# A nanobody interface on a glutaredoxin family protein

The surface considered here belongs to a glutaredoxin family protein from Macrococcus sp. DPC7161. It spans strand, helix and loop segments, where hydrophobic side chains lie among polar and charged ones. All structures and binding outcomes are computational estimates, and none has been measured.

Target sequence: MILFTQPNCGLCVDAKIQLDLIKEELKSQSLEIEEINIQTNEDLLQQYMLRVPVLIYRDHIIQEGNIDFVTVLDKLKSLT

Starting nanobody: QVKLQESGGGLVQPGESLTLSCAVSVRFFKIIMLGWYRQAPGKQREMVASIVTKYFKMYLDSVKGRFTVSRDNTKNTVKLQMNSLKPEDTAIYYCNALARRGDEYNDYWGQGTQVTVSS

Structure prediction before any mutation:
Amino acid sequence: MILFTQPNCGLCVDAKIQLDLIKEELKSQSLEIEEINIQTNEDLLQQYMLRVPVLIYRDHIIQEGNIDFVTVLDKLKSLT
Amino acid sequence: QVKLQESGGGLVQPGESLTLSCAVSVRFFKIIMLGWYRQAPGKQREMVASIVTKYFKMYLDSVKGRFTVSRDNTKNTVKLQMNSLKPEDTAIYYCNALARRGDEYNDYWGQGTQVTVSS
């Protein structure tokens, strides 16, 4: 999974807390999350600066802005 | 250490195709994103295509449907298939890698390969 974030982003901090809970729930599935700071690339910044945090699984945006445990788990179940 | 080497540039006629390839050599860093940028004379360098995974790709609007980026992690290569080439695609094309070591992110660039489409 990919998580787009940026520094000084309260929603991004909240998202990481939620994803820690999700990783514990799904630890038997070896779910990996790659966090990418959008400020490291101008094209990512332009596309995502108003949308972060953005959680992506394969070619699907799972959630953006507000990322919560229940919604992520439900969407992951429907895609797996 | 990240090293990038482009190949596949050349001179072609409008409507023809080229495939650019970039050999990636990496040590101590994780490659986060690979991409192709281009710079025409008198213009700023612009992103043409970028790839994070086979599922996550970005393209410049003017090349969508004509160009395809792909990544082979087993061979550490990134390719740009360029179809239906136009004179406005004439530029030096650069391979780029965004690489991470811990919390440090760095951009790495190849030497560039010239693509010329006859007008």
């Amino acid at each position: 999974m990919i998580l787009f974030t940026q520094p000084n982003c309260g929603l991004c901090v909240d998202a990481k807390i939620q994803l820690d809970l999700i990783k514990e729930e799904l630890k038997s599935q070896s779910l990996e999350i790659e966090e990418i700071n959008i400020q490291t690339n101008e094209d990512l910044l332009q596309q995502y600066m108003l949308r972060v945090p953005v959680l992506i699984y394969r070619d699907h945006i799972i959630q953006e802005g507000n990322i919560d445990f229940v919604t992520v788990l439900d969407k992951l179940k429907s895609l797996t | 250490q990240v090293k990038l080497q482009e190949s596949g540039g050349g001179l072609v006629q409008p409507g023809e195709s080229l495939t650019l390839s970039c050999a990636v050599s990496v040590r101590f860093f994780k490659i986060i994103m690979l991409g192709w940028y281009r710079q025409a004379p008198g213009k700023q360098r612009e992103m043409v295509a970028s790839i994070v995974t086979k599922y996550f790709k970005m393209y410049l609007d003017s090349v969508k449907g004509r160009f395809t980026v792909s990544r082979d992690n087993t061979k550490n290569t990134v390719k740009l298939q360029m179809n239906s080439l136009k004179p406005e695609d004439t530029a030096i094309y650069y391979c780029n890698a965004l690489a991470r070591r811990g919390d440090e992110y760095n951009d790495y660039w190849g030497q560039g390969t010239q693509v010329t489409v006859s007008s």

Residues are numbered sequentially along each chain, without an antibody numbering scheme. Each mutant is compared with the parent sequence, the best design up to that point. The starting nanobody cannot be placed reliably on the target.

## CDR2 and CDR3 of the starting nanobody

Predicted affinity after L98->F, in CDR3, is reduced. The mutation exchanges a branched side chain for an aromatic ring, but neither design has a dependable position, so contacts cannot explain the loss.

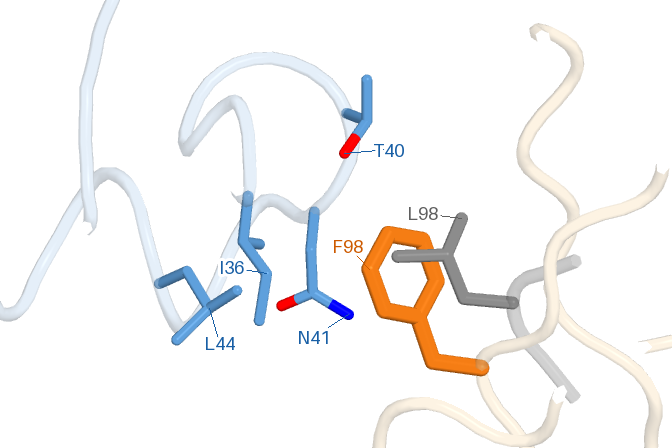
L98->F near target I36, T40, N41 and L44, with the old side chain gray, the new one orange and target residues blue. Only one of the repeated predictions is pictured each time, with dashes for its possible hydrogen bonds; only those that persist from model to model count as bonds in the text.

If F56->L in CDR2 and R100->G in CDR3 are made together, the parent sequence is expected to remain the better binder. A ring and a positive charge are removed, and the placement stays uncertain.

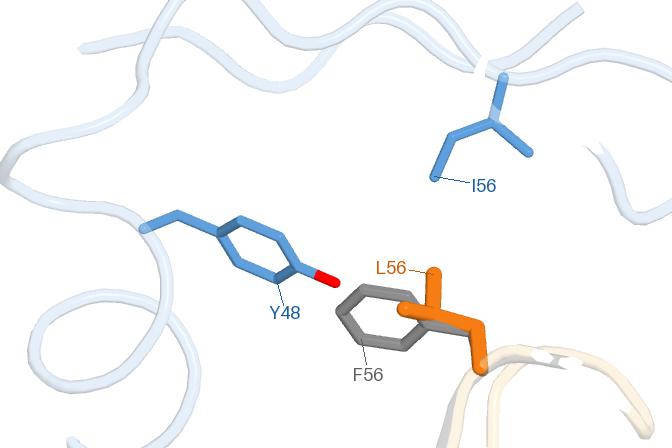
F56->L near target Y48 and I56, with the old binder laid onto the new pose.

Modelled binding after M58->Y, in CDR2, is weaker. A rigid ring replaces a flexible side chain, again with no trustworthy contacts to interpret.

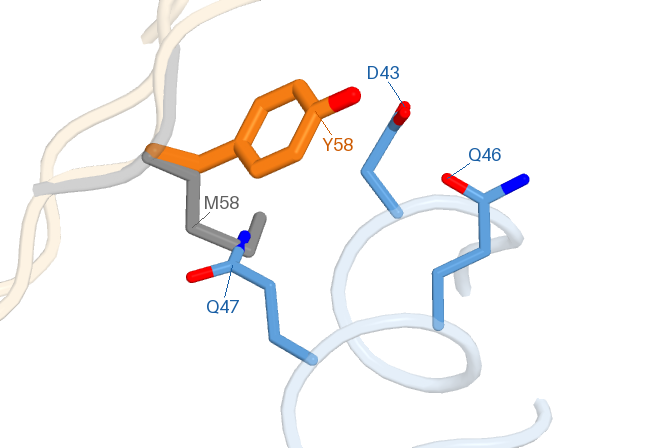
M58->Y near target D43, Q46 and Q47, with the old binder superimposed on the new pose.

With Y55->Q in CDR2 and Y105->N in CDR3, predicted affinity falls. Trading both rings for polar amides leaves the binding mode unresolved, and the starting nanobody remains the parent.

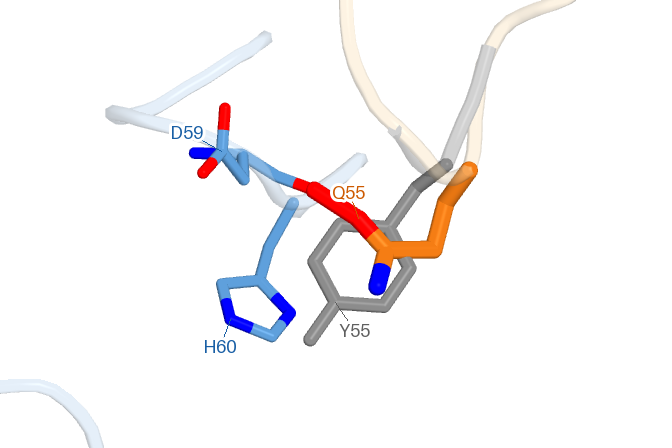
Y55->Q near target D59 and H60, with the old binder laid onto the new pose.

## CDR2, the target strands and neighbouring positions

Once F56->Y and L98->F are combined, the mutant is predicted to outperform the parent sequence by far, and both mutations are kept. The nanobody now adopts a well-defined position. Its Y56 lies against target F4, I56, D59 and I61 and hydrogen bonds to target Y48, while its F98 rests on target T40 and N41. Since L98->F alone is unfavorable, the gain depends on Y56, whose hydroxyl plausibly orients the ring on this largely hydrophobic patch. Whether F98 also helps is not separated here.

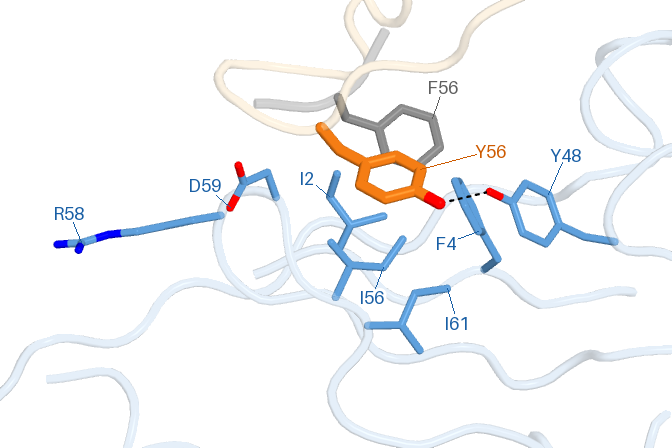
F56->Y among target F4, Y48, I56, D59 and I61.

Computed binding after Y55->L and Y56->I is far weaker. In the parent, binder Y55 leans on target R58 and binder Y56 bridges strand and helix residues; the mutant has no reliable placement. Aliphatic side chains preserve hydrophobicity but offer neither flat rings nor hydroxyls, which may be what this region needs.

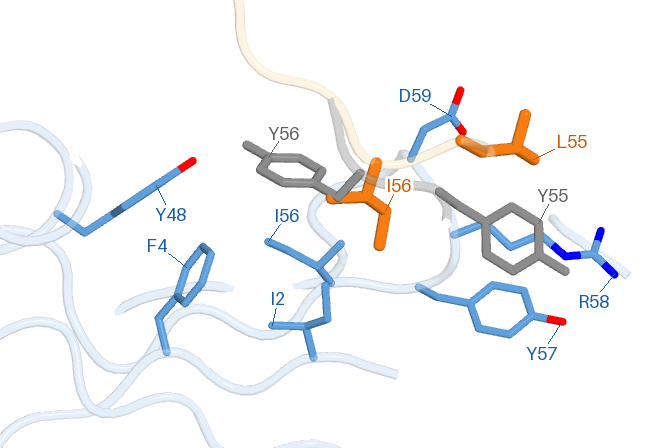
Y55->L and Y56->I near target F4, Y48, I56 and R58, with the mutant laid onto the earlier pose.

Predicted affinity after F29->L, in CDR1, improves, and L29 joins the parent sequence. Neither side chain touches the target consistently, so contacts do not explain the gain. An effect on loop shape is possible.

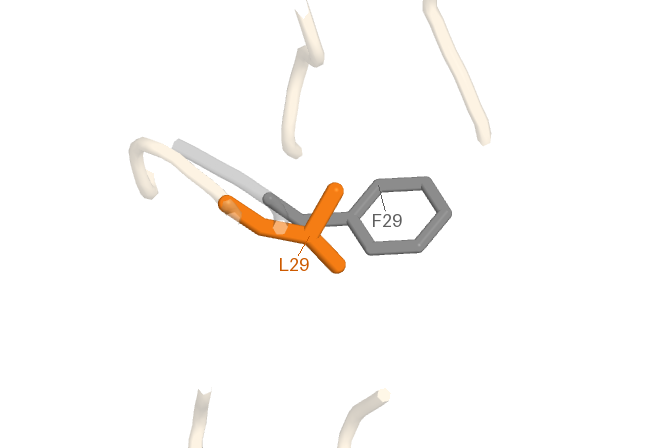
F29->L, with no target residue close enough to be drawn.

If V52->A and F98->L go ahead, the parent sequence is expected to be much the better binder. Its V52, in CDR2, covers target I2 and F4, and its F98 meets target T40 and N41. With both side chains made smaller, the complex is no longer well defined. Lost packing is a likely cause, though either mutation could be responsible.

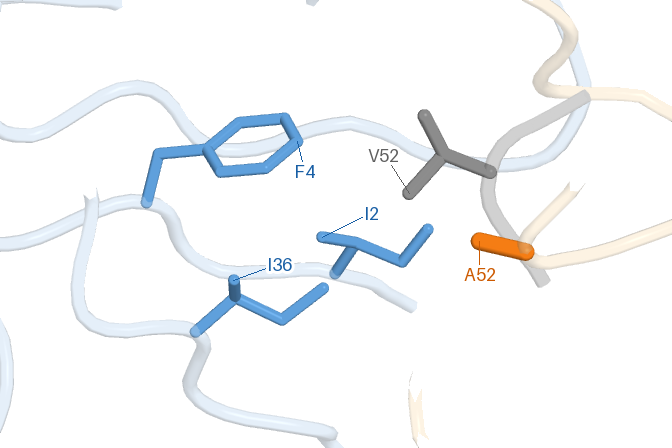
V52->A beside target I2, F4 and I36.

## The charged rim and adjacent aromatic residues

Modelled binding after F98->W and R100->K is about the same, and the parent is retained. Binder W98 keeps the contacts with target T40 and N41 and reaches I36, while binder K100 preserves the salt bridge to target E34. Binder Y55 also gains contact with target D59, yet the added packing brings no evident benefit.

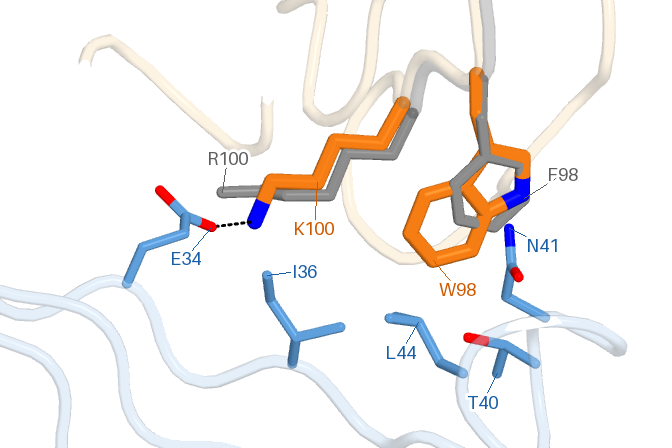
F98->W and R100->K with target E34, I36, T40 and N41.

After K57->R in CDR2 and A99->L in CDR3, predicted affinity is improved, and both mutations are carried forward. Whereas binder K57 has no stable partner, R57 forms a salt bridge and a backbone hydrogen bond with target D59. Arginine's broad guanidinium group suits a carboxylate, making this the likelier source of the gain. Binder position 99 makes no lasting contact before or after, but an indirect contribution cannot be excluded.

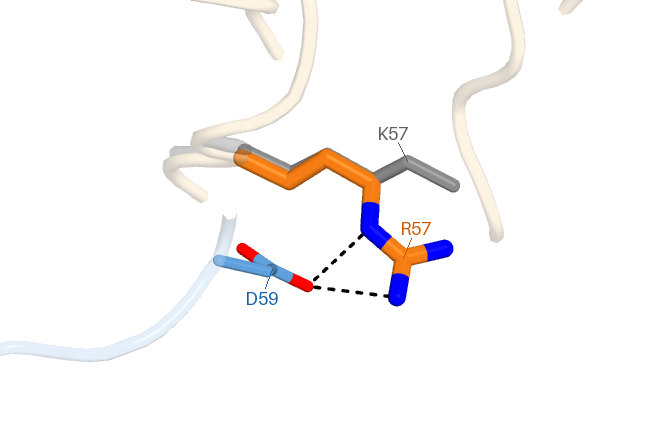
K57->R beside target D59.

With K30->Y in CDR1, the mutant is expected to roughly match the parent sequence, which stays in place. A salt bridge to target E34 gives way to packing against the same residue, and binder T53 loses its own contact with it. This charge pair appears dispensable.

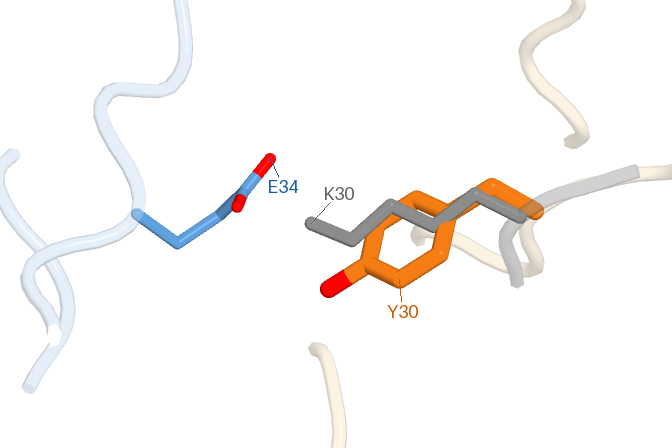
K30->Y beside target E34.

Computed binding after Y56->H and R100->Y is weaker. Binder H56 hydrogen bonds to target Y48 and D59 and touches I2, F4 and I56, but lacks the tyrosine's packing against Y48, D59 and I61. The salt bridge from binder position 100 to target E34 disappears, as does the contact of binder I32 with target I36. A smaller, more polar ring may cover the patch less well, although the mutations are confounded.

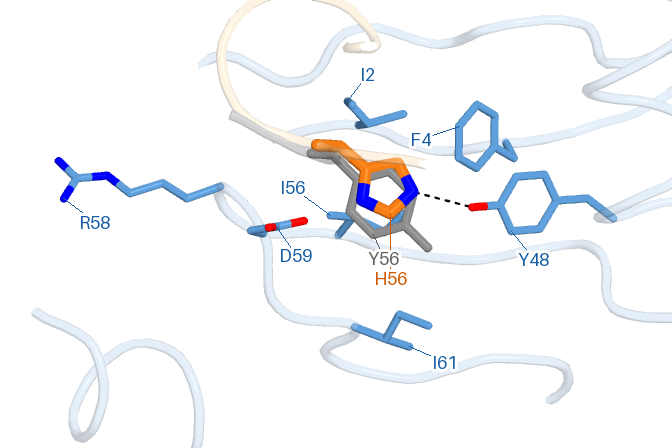
Y56->H among target I2, F4, Y48, I56, D59 and I61.

Predicted affinity after Y55->W and R100->Y is essentially unchanged, and neither is adopted. Binder W55 still lies against target R58, with which binder Y56 gains a backbone-to-backbone hydrogen bond. The position 100 salt bridge is lost, and binder I32 and T53 part from target I36 and E34, respectively. Tolerance of R100->Y here points to H56 as the previous mutant's liability, unless W55 compensates.

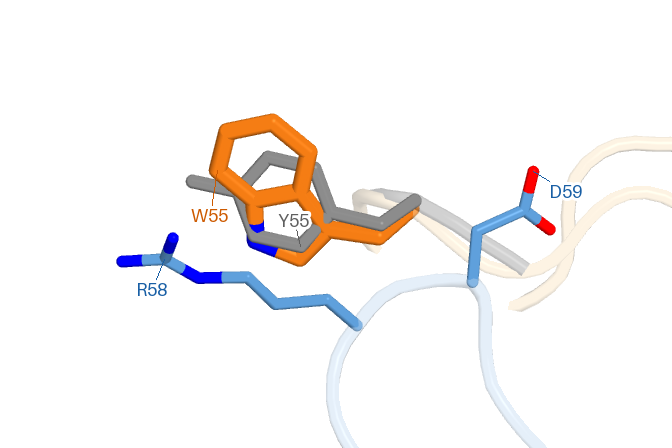
Y55->W beside target R58 and D59.

## Contacts across the target helix and strands

If F98->G and Y105->F are introduced, the parent sequence is predicted to remain the better binder. Binder F105 touches target T40 as the tyrosine does, but G98 gives up the contacts with target T40 and N41. New contacts from binder I32, M33 and R100 to target E34, N41 and the E35 backbone, respectively, apparently fail to compensate. The missing ring, or glycine's flexibility, is the likelier cause.

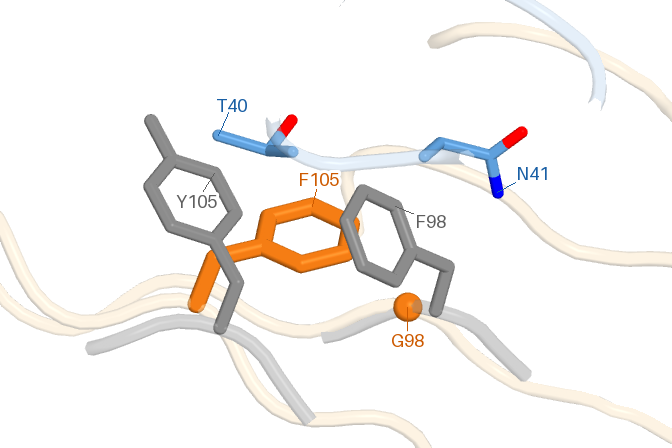
F98->G and Y105->F near target T40 and N41.

Modelled binding after T53->S, in CDR2, is about the same, so T53 stays. Serine still touches target I2 and replaces packing against target E34 with a hydrogen bond, while binder R100 loses its salt bridge there. These changes may offset one another.

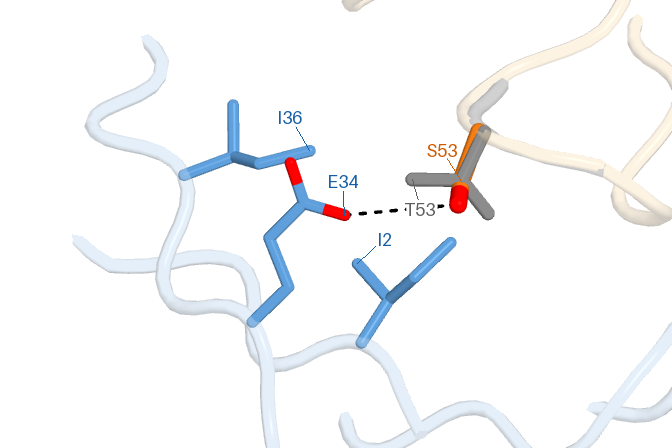
T53->S with target I2, E34 and I36.

Predicted affinity after Y56->K and R100->W is greatly reduced. The mutations remove the ring that spans the hydrophobic patch and a charge paired with target E34, and the nanobody can no longer be positioned with confidence. Placing a charged lysine against target F4, I56 and I61 is probably costly, though W100 may contribute.

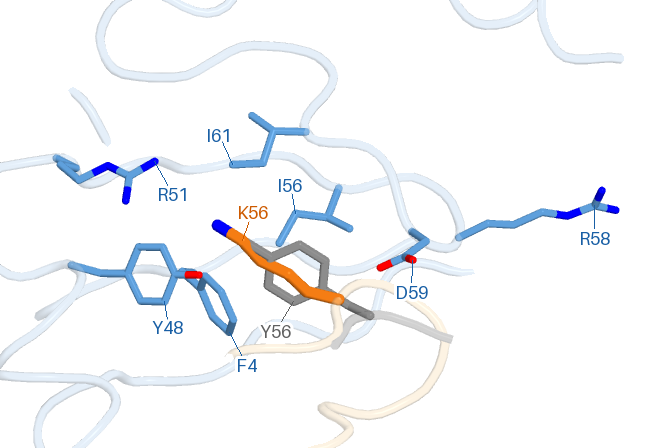
Y56->K near target F4, Y48, I56 and I61, with the mutant superimposed on the earlier pose.

Should T53->Y and M58->K be made, the parent sequence is expected to bind far better than the mutant. Binder M58 lies along target helix residues L44, Q47 and Y48; K58 hydrogen bonds to Q47 and touches Y48 but loses L44. Binder Y53 adds target I36 to the threonine's contacts, yet binder Y56 stops packing against target F4 and Y48, and framework M47 leaves target D43. New charge at 58, extra bulk at 53, or both may shift CDR2 out of its fit.

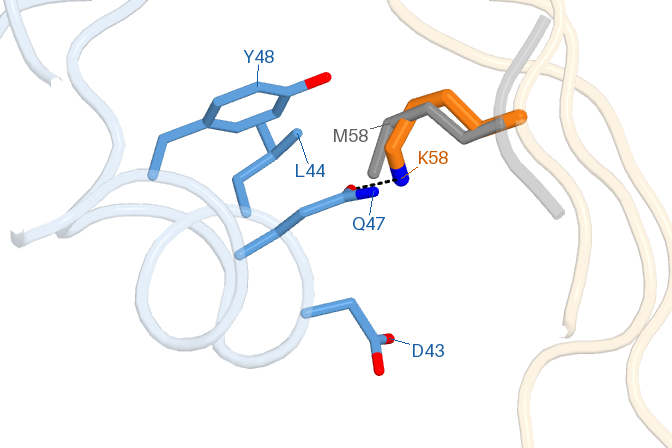
M58->K beside target D43, L44, Q47 and Y48.

Computed binding after K30->N and R100->Y is about the same, and the parent is kept. Both salt bridges to target E34 vanish, and neither new side chain finds a consistent partner. Such bridges may yield little net benefit because the separate charges are well solvated by water.

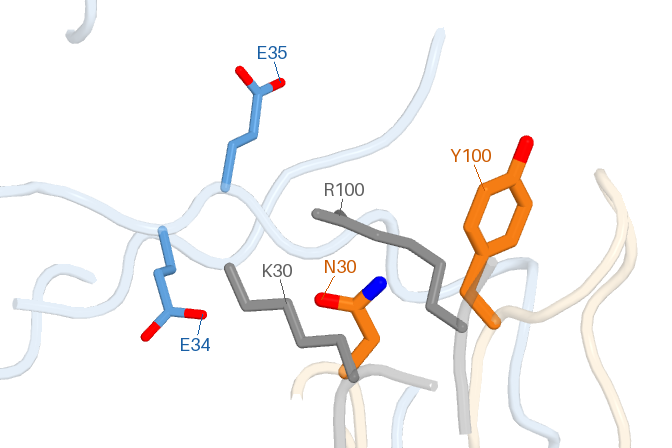
K30->N and R100->Y near target E34 and E35.

Predicted affinity after F98->G and Y105->R drops sharply. Binder G98 again loses target T40 and N41, although binder R105 touches both and R100 gains a hydrogen bond to the target E35 backbone. This mutant differs from the earlier G98 mutant only at position 105, so the larger loss suggests that a ring suits that site better than arginine, at least without F98.

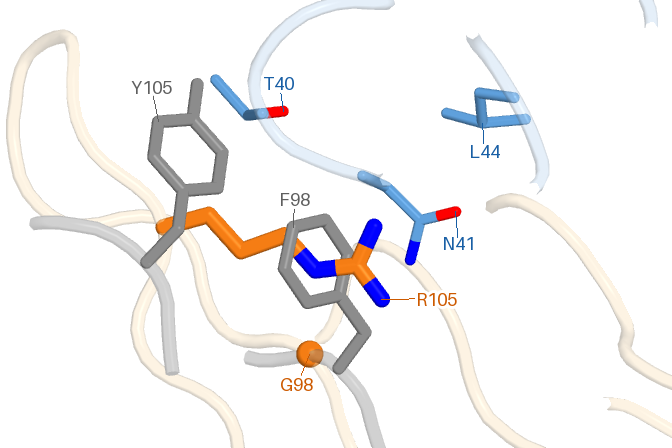
F98->G and Y105->R near target T40, N41 and L44.

## The interface as a whole

The best design carries F29->L, F56->Y, K57->R, L98->F and A99->L, and is predicted to bind far better than the starting nanobody, through a confidently modelled interface.

Final sequence: QVKLQESGGGLVQPGESLTLSCAVSVRFLKIIMLGWYRQAPGKQREMVASIVTKYYRMYLDSVKGRFTVSRDNTKNTVKLQMNSLKPEDTAIYYCNAFLRRGDEYNDYWGQGTQVTVSS

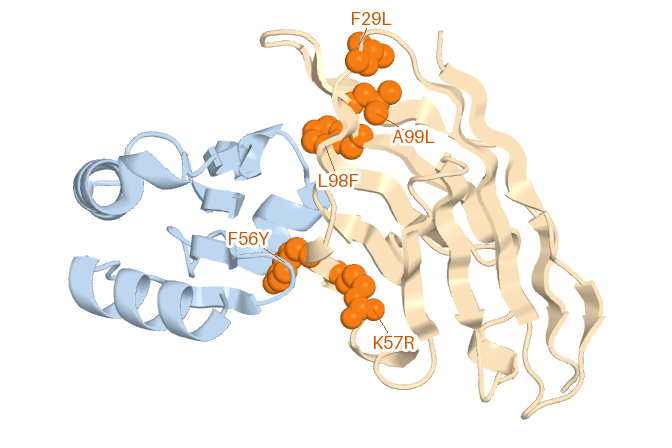
The final complex, with the target pale blue, the binder pale orange and side chains that differ from the start as orange spheres.

The predictions favor an interface centred on CDR2. Tyrosine at binder position 56 covers target F4, I56 and I61 while hydrogen bonding to Y48. Around it, paired mutations suggest keeping hydrophobic V52 over the target strands, M58 against the helix and arginine at 57 opposite target D59. In CDR3, aromatic residues at 98 and 105 are favored near target T40 once Y56 is present. Leucine at binder position 29 helps without steady contact. Binder I32, M33, Y37 and M47 complete the interface, but their preferences are untested.

The modelled interface is permissive around target E34, where the salt bridges are expendable and binder position 53 accepts serine or threonine. The predictions disfavor designs with aliphatic, charged or smaller polar residues at binder position 56, glycine at 98 (especially with arginine at 105), smaller side chains at both 52 and 98, or a bulky residue at 53 combined with lysine at 58.